The binder covers a mixed surface on the colicin immunity protein of Burkholderia cenocepacia: a short methionine-bearing helix, strands carrying both charged and nonpolar side chains, and the loops around them. The starting design is a 64-residue minibinder that lays two helices across this surface. All structures and binding effects described here come from computation, and none from experiment.

Target sequence: MNMMNIDHHRVYDSSDDFFLLAGSIVMKLTTEAAVDVCERAAQQGLVVARIEGGIWRNPGFEARVDCIWDGADPPVDLDAAEQNNQRAAEFIRSESPPHDVFVVTAPSMTGWKHRRRAGP

Starting binder: NKKEEIRELLKAYLSQILFLLKIAIRIINDGGEDAEDKVEYIIKAMISDTEDFIEMVKRKLNSQ

Backbone model:
């Protein structure tokens, strides 16, 4: 599944959709889904590099300057990713309310390349 | 007021776009096999977000 199927005017309420559709960078998530994404991300091989939050104006996302969190920059190991991603989840919890939509940028913990390889 | 509200919207939107551009450049510099496809997708997301931003500003200008 690739990112071409993400609806930019939808706020997704399931972290499963984030992982299935590769929602990093582009998917708009409810608070609960975004927290769950952050808490599950390390087990999915991801590290949360940035969170942008704001208000849903249907259909527009009003991003807010006071709801930005910058995280670790890959590469990082699993322990560092878990610690980082827990802090990301705590940020989202602390910002909601009043913010009700979040975009999570979560690259691979090994780097920004998205190479899929069968091999050693 | 209306002008201050629009300035706050601009700050947030421009911050979002700066981050997306930074990420897109980084993906290209890292040179993965799907880098161009990923960047194309980011650009498409920016176009959609830009269209929404313009509409939000229009609504603010017309509502007050």
């Amino acid at each position: 599944m690739n990112m071409m199927n993400i609806d930019h005017h939808r706020v997704y309420d399931s972290s499963d959709d984030f992982f299935l559709l590769a929602g990093s960078i582009v998917m708009k998530l409810t608070t609960e889904a975004a927290v769950d994404v952050c808490e599950r991300a390390a087990q999915q091989g991801l590290v949360v590099a940035r969170i942008e939050g704001g208000i849903w104006r249907n259909p527009g996302f009003e991003a807010r300057v006071d709801c930005i969190w910058d995280g670790a920059d890959p590469p990082v190991d699993l322990d560092a990713a878990e610690q980082n991603n827990q802090r990301a989840a705590e940020f989202i919890r602390s910002e909601s309310p009043p913010h009700d939509v979040f975009v999570v940028t979560a690259p691979s913990m090994t780097g920004w390349k998205h190479r899929r390889r069968a091999g050693p | 007021n209306k002008k201050e509200e629009i300035r706050e919207l601009l700050k947030a939107y421009l911050s979002q776009i700066l981050f997306l551009l930074k990420i897109a450049i980084r993906i290209i510099n890292d040179g993965g096999e799907d880098a161009e496809d990923k960047v194309e997708y980011i650009i498409k997301a920016m176009i959609s977000d830009t269209e929404d931003f313009i509409e939000m500003v229009k609504r603010k200008l017309n509502s007050q």

Each step makes substitutions in the template, the best design so far, and is compared with it. Substituted residues always belong to the binder.

Q: What happens with A12F, I27K, G31Y and R59W together? A12 sits against target A63, R64 and V65, while I27 and R59 only graze the target and G31 makes no lasting contact.

A: The variant underperforms badly in silico and is dropped. It has no reliable modelled pose. Phenylalanine may be too bulky for the alanine's site, but the step isolates no single cause.

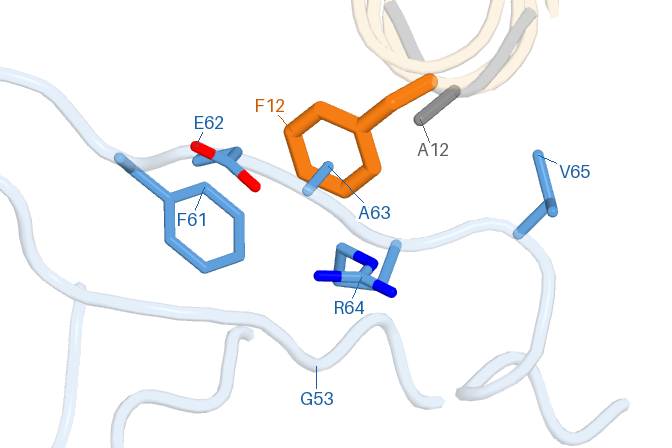
A12F is overlaid on the earlier pose near target A63, R64 and V65, with the old side chain gray, the new one orange and target residues blue. These views use one predicted model apiece and draw its polar contacts as dashes; the text counts only contacts that most of the models share.

Q: What about E33N, in the binder's loop, where the glutamate just brushes target R115?

A: Predicted affinity holds level, and the template stays. N33 rests against target R116, and the charge seems dispensable here.

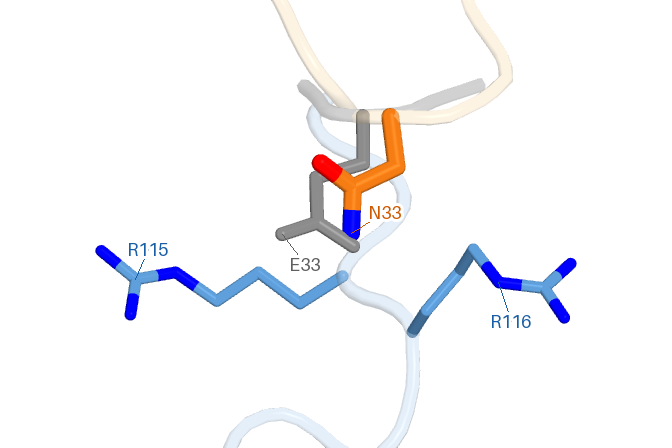
E33N is shown with target R115 and R116.

Q: K38, on the second helix, leans on target H114. What does K38L do?

A: It is computed to be about neutral and is not kept. Leucine scarcely reaches target K113. Binder S15 gains a backbone hydrogen bond to target R50 while binder Y41 loses target I6, changes that may offset each other.

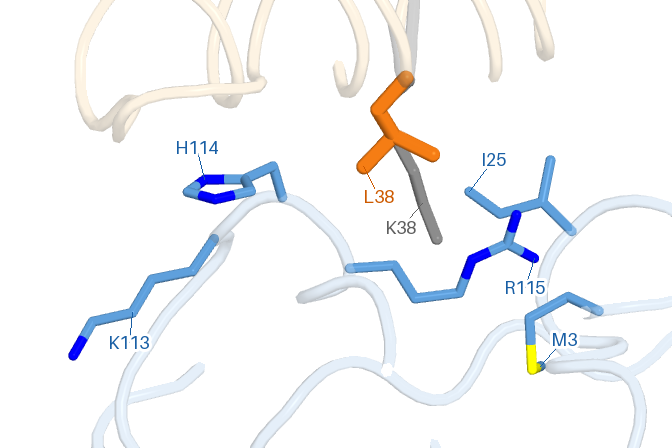
K38L is shown near target K113 and H114.

Q: Q16, on the first helix, touches target E52. Y41, on the second, contacts target M3, M4, I6 and V26 and hydrogen-bonds to the M3 backbone. How do Q16M and Y41H fare?

A: The pair comes out ahead in the prediction and enters the template. M16 keeps target E52 and adds F61, while H41 retains target M3, M4 and the backbone bond. Flexible, nonpolar methionine plausibly suits the aromatic ring, though either substitution could be responsible.

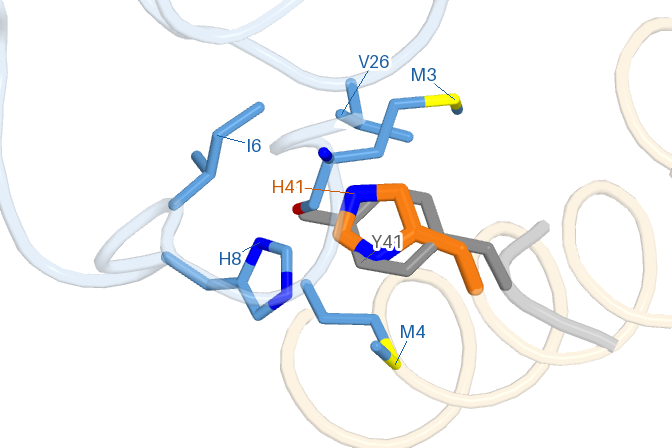
Y41H is shown among target M3, M4, I6 and V26.

Q: Suppose we combine F19V, H41Y, A45G and R59M. F19 lies on target R50 and T105, H41 on M3 and M4, and A45 on H8 and V26, while R59 skims R57 and P59. What follows?

A: The combination is computed to be highly unfavorable and is discarded, with no dependable pose to inspect. Shrinking F19 may remove useful packing, and glycine may loosen the helix.

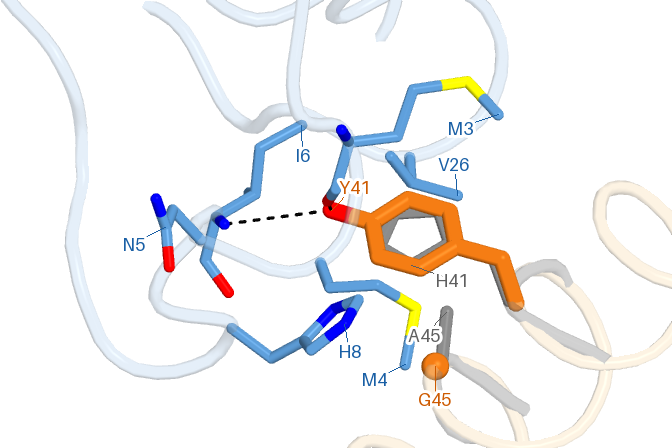
H41Y and A45G are shown with target M3, M4, H8 and V26.

Q: R26, on the first helix, forms a salt bridge with target D73 and touches W112. What if R26E reverses its charge?

A: The prediction hardly moves, so arginine stays. E26 still touches target W112 and pairs with target R115, apparently trading one salt bridge for another.

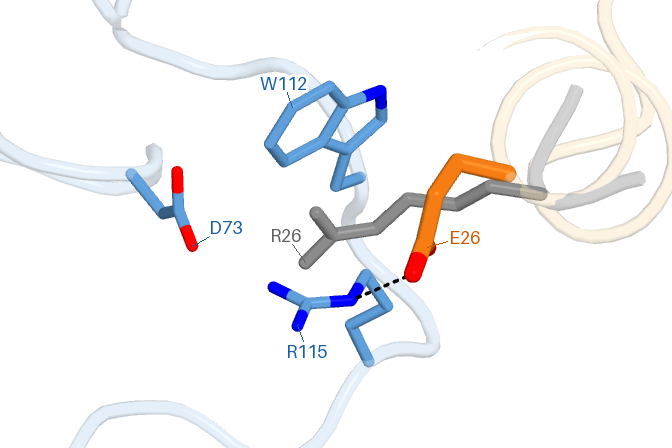
R26E is shown with target D73, W112 and R115.

Q: A45, midway along the second helix, contacts target H8 and V26. How does A45F compare?

A: Predicted affinity rises, and F45 joins the template. The ring meets the same target residues, probably filling nonpolar space that alanine leaves open. The gain comes despite losing binder D49's salt bridge to target K28 and binder D52's hydrogen bond to target H9.

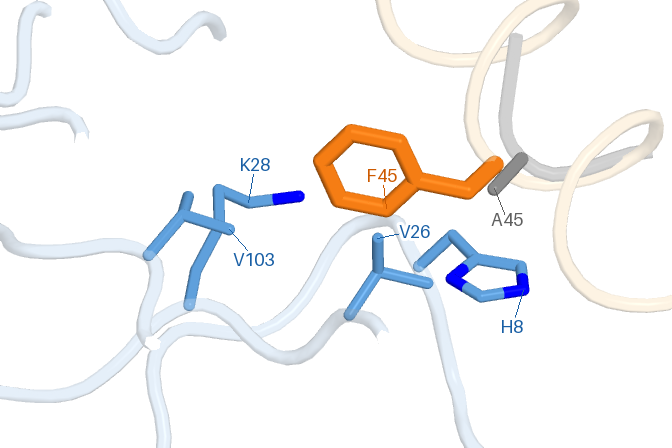
A45F is shown among target H8, V26, K28 and V103.

Q: One turn along, S48 hydrogen-bonds to target H9. What comes of S48N?

A: The designs roughly tie in silico, and serine remains. N48 keeps that bond, touches target H8 and bonds to its backbone, while binder M56 loses target G60. New hydrogen bonds may only repay the cost of displacing water.

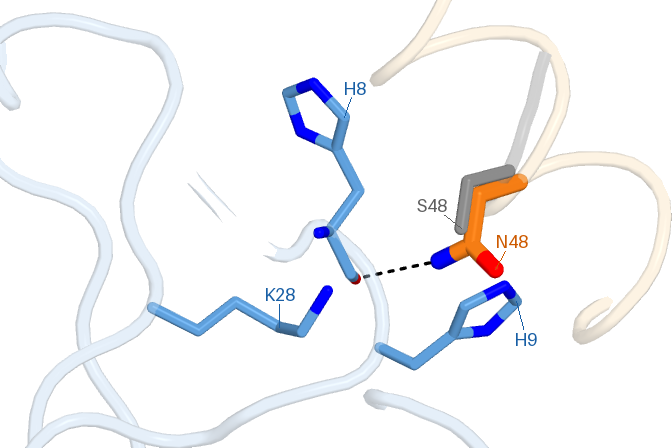
S48N is shown beside target H8, H9 and K28.

Q: F19 covers target R50 and T105, and F45 covers target H8 and V26. What if F19Y and F45Y give each ring a hydroxyl?

A: The variant is inferior by the score, so both phenylalanines stay. The tyrosines keep those partners, but among other shifts, binder M16 loses target F61 and binder H41 loses its bond to target M3. One or both hydroxyls may nudge the binder out of position.

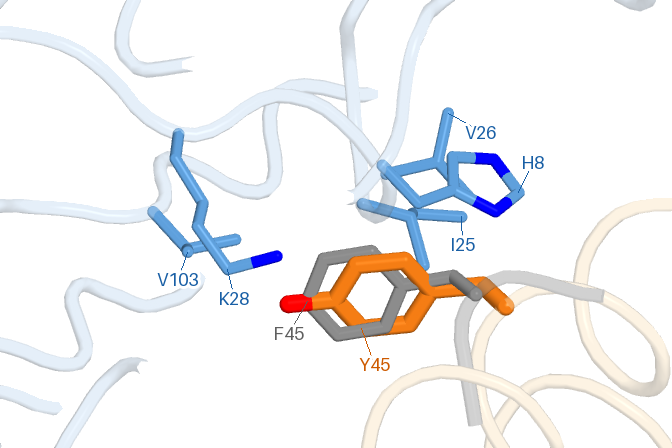
F45Y is shown with target H8, V26 and V103.

Q: L9 touches target E62 and K38 touches target M3. E33 now forms a salt bridge with target R117, and K60 forms one with target E62, close to the like-charged R57. What do L9Q, E33D, K38D and K60T bring?

A: Predicted affinity falls, and none is kept. Q9 only grazes target E62, D38 shifts to target H114, and D33 and T60 disengage. Lost packing and lost salt bridges could both contribute.

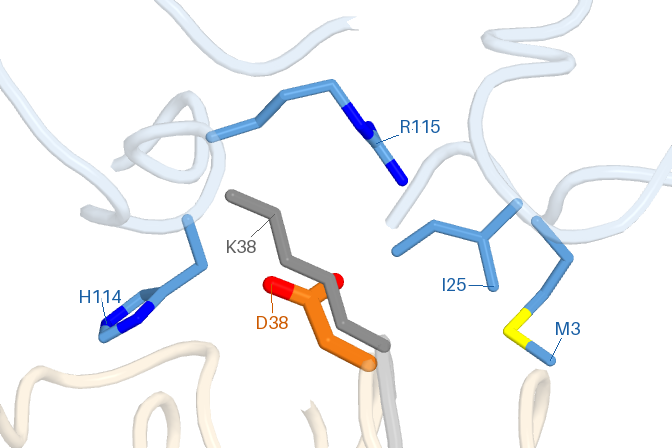
K38D is shown near target M3 and H114.

Q: K11 and E55 have no regular partners, S48 bonds to target H9, and M56 spans target R57, G60, F61 and E62. Where do K11L, S48N, E55L and M56N lead?

A: This variant outperforms the template in silico and replaces it. N56 and the unchanged binder D52 hydrogen-bond to the backbone of target F61, L55 rests on target P59, N48 bonds to target H9 and K28, and L11 brushes target V65. Satisfying the strand's backbone while covering the proline is a plausible explanation. S48N was neutral alone, so the gain probably needs at least one of the others.

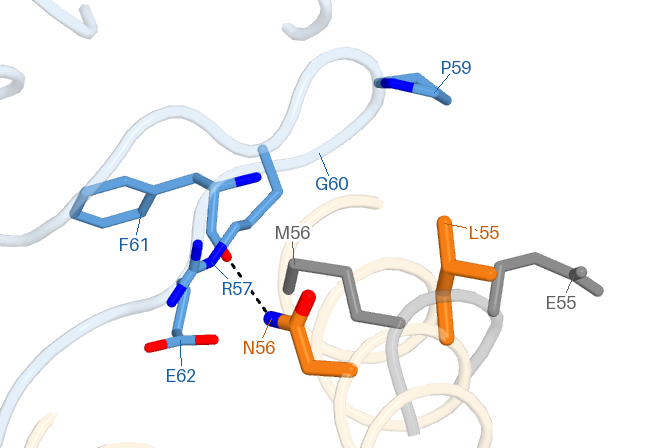
M56N and E55L are shown along target P59, G60, F61 and E62.

Q: N29, late in the first helix, holds no lasting contact with the target. Does N29D matter?

A: Predicted affinity is essentially unchanged, and so is the template. D29 also finds no partner, which probably explains the tolerance.

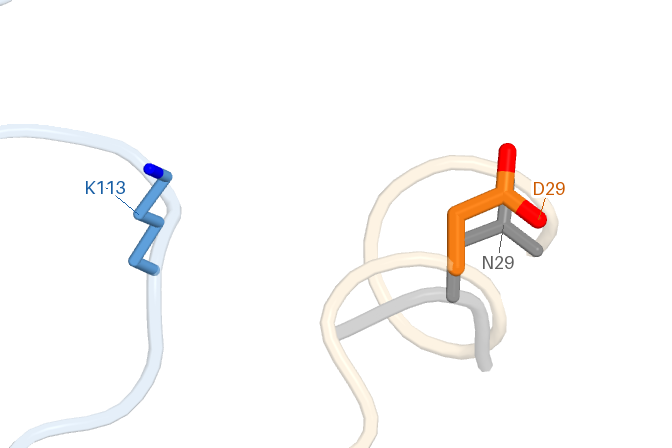
N29D is shown with target K113.

Q: And if N29D comes with E51P, where the glutamate lightly touches target H9?

A: The pair comes out far behind in the prediction and is dropped. Neither new residue engages the target, and binder D52 and N56 lose their bonds to target F61. Since N29D alone is neutral, proline is the likely cause: lacking a backbone NH, it can distort the second helix.

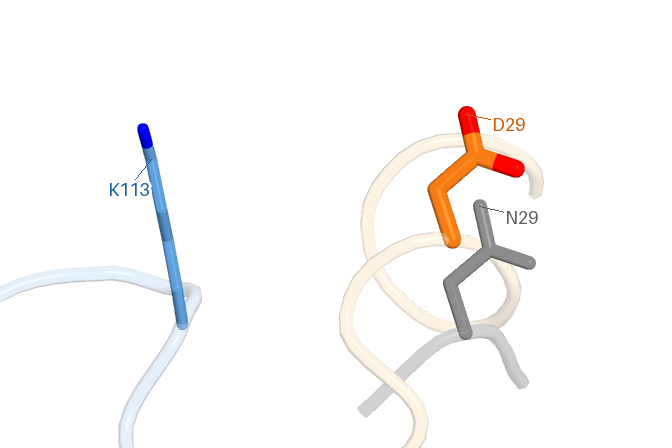
N29D in this paired variant is shown with target K113.

Q: L9, M16 and K44 touch target E62, E52 and H8, respectively, and N56 bonds to target F61. How about L9I, M16L, K44M and N56H?

A: Predicted affinity falls sharply, and the template stands. I9 and L16 keep their partners, but M44 nearly leaves target H8. H56 bonds to target E62 instead of F61, and binder D52 also loses its F61 bond. Giving up those backbone bonds may be the main cost.

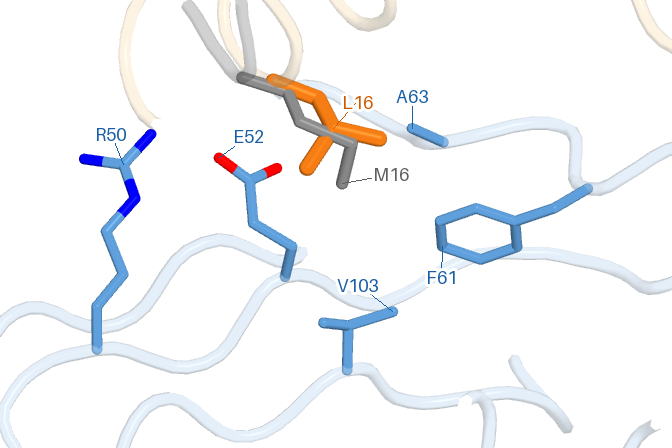
M16L is shown among target R50, E52 and F61.

Q: A12 lies against target A63 through V65, H41 bonds to the target's M3 and M4 backbone, N48 to its H9 and K28, and D52 to its F61 backbone. What results from A12V, H41F, N48Q and D52E?

A: The set is far inferior by the score and is rejected. V12 and binder E52 keep their contacts, the latter adding a salt bridge to target K28. However, F41 moves to target V26, and Q48 only skims target H8. Lost hydrogen bonds at these two positions are a likely contributor.

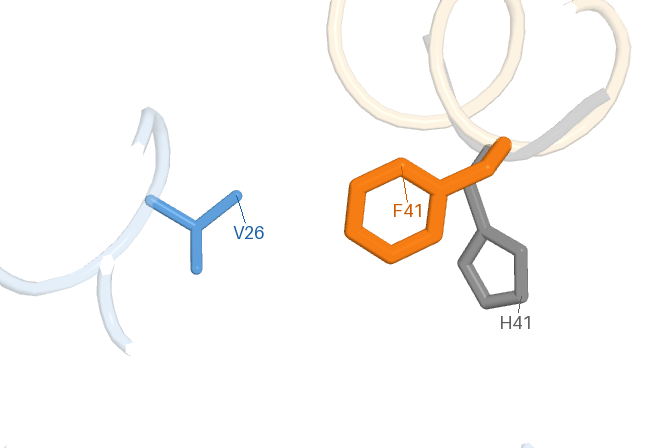
H41F is shown near target V26, with the old binder overlaid on the new pose.

Q: M16 touches target E52, N48 bonds to target H9 and K28, and L55 and R59 both engage target P59. What is the effect of M16A, N48D, L55Y and R59M?

A: Together they are computed to be strongly unfavorable, and none is carried forward. Y55 keeps target P59, but M59 loses the arginine's bond to that backbone, A16 hardly reaches the target, and D48 bonds only to target H8. Several losses probably add up.

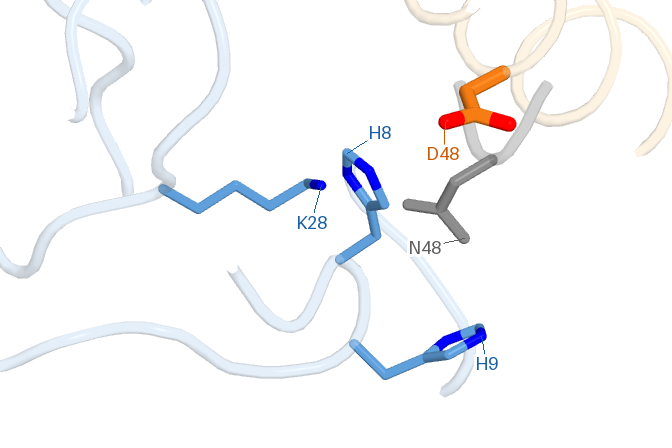
N48D is shown beside target H8, H9 and K28.

The best design overall carries K11L, Q16M, Y41H, A45F, S48N, E55L and M56N. It comes out far ahead of the start in the prediction, with a confidently modelled interface.

Final binder: NKKEEIRELLLAYLSMILFLLKIAIRIINDGGEDAEDKVEHIIKFMINDTEDFILNVKRKLNSQ

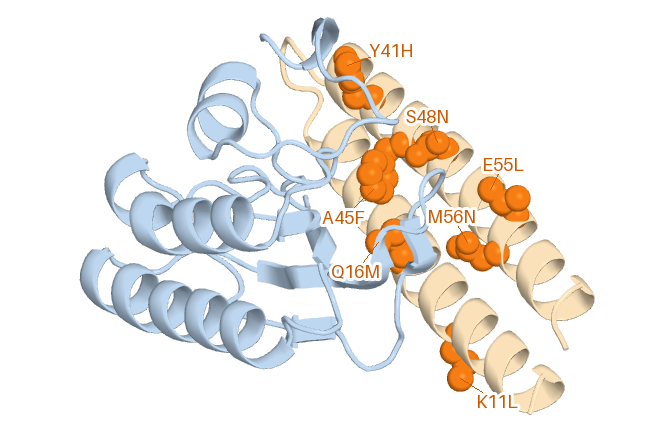
The final complex shows the target in pale blue and the binder in pale orange, with side chains that differ from the start as orange spheres.

On the binder's first helix, the predictions favor keeping nonpolar L9, small A12, M16 and F19 over the target's strands, with S15 bonding to target R50. On the second, they favor phenylalanine at 45 against target V26 and V103, the only gain traced to a single substitution. They also favor compact hydrogen-bonding side chains, although this evidence comes from combined substitutions: H41 for the target's M3 and M4 backbone, N48 for its H9 and K28, and D52 and N56 for its F61 backbone, with L55 and R59 beside its P59.

Individual charge changes at binder positions 26, 29, 33 and 38 make little predicted difference. The predictions argue against proline in the second helix and, less certainly, against glycine at 45, a large ring at 12, tyrosines at 19 and 45 together, and substitutions that surrender the bonds to the target's backbone.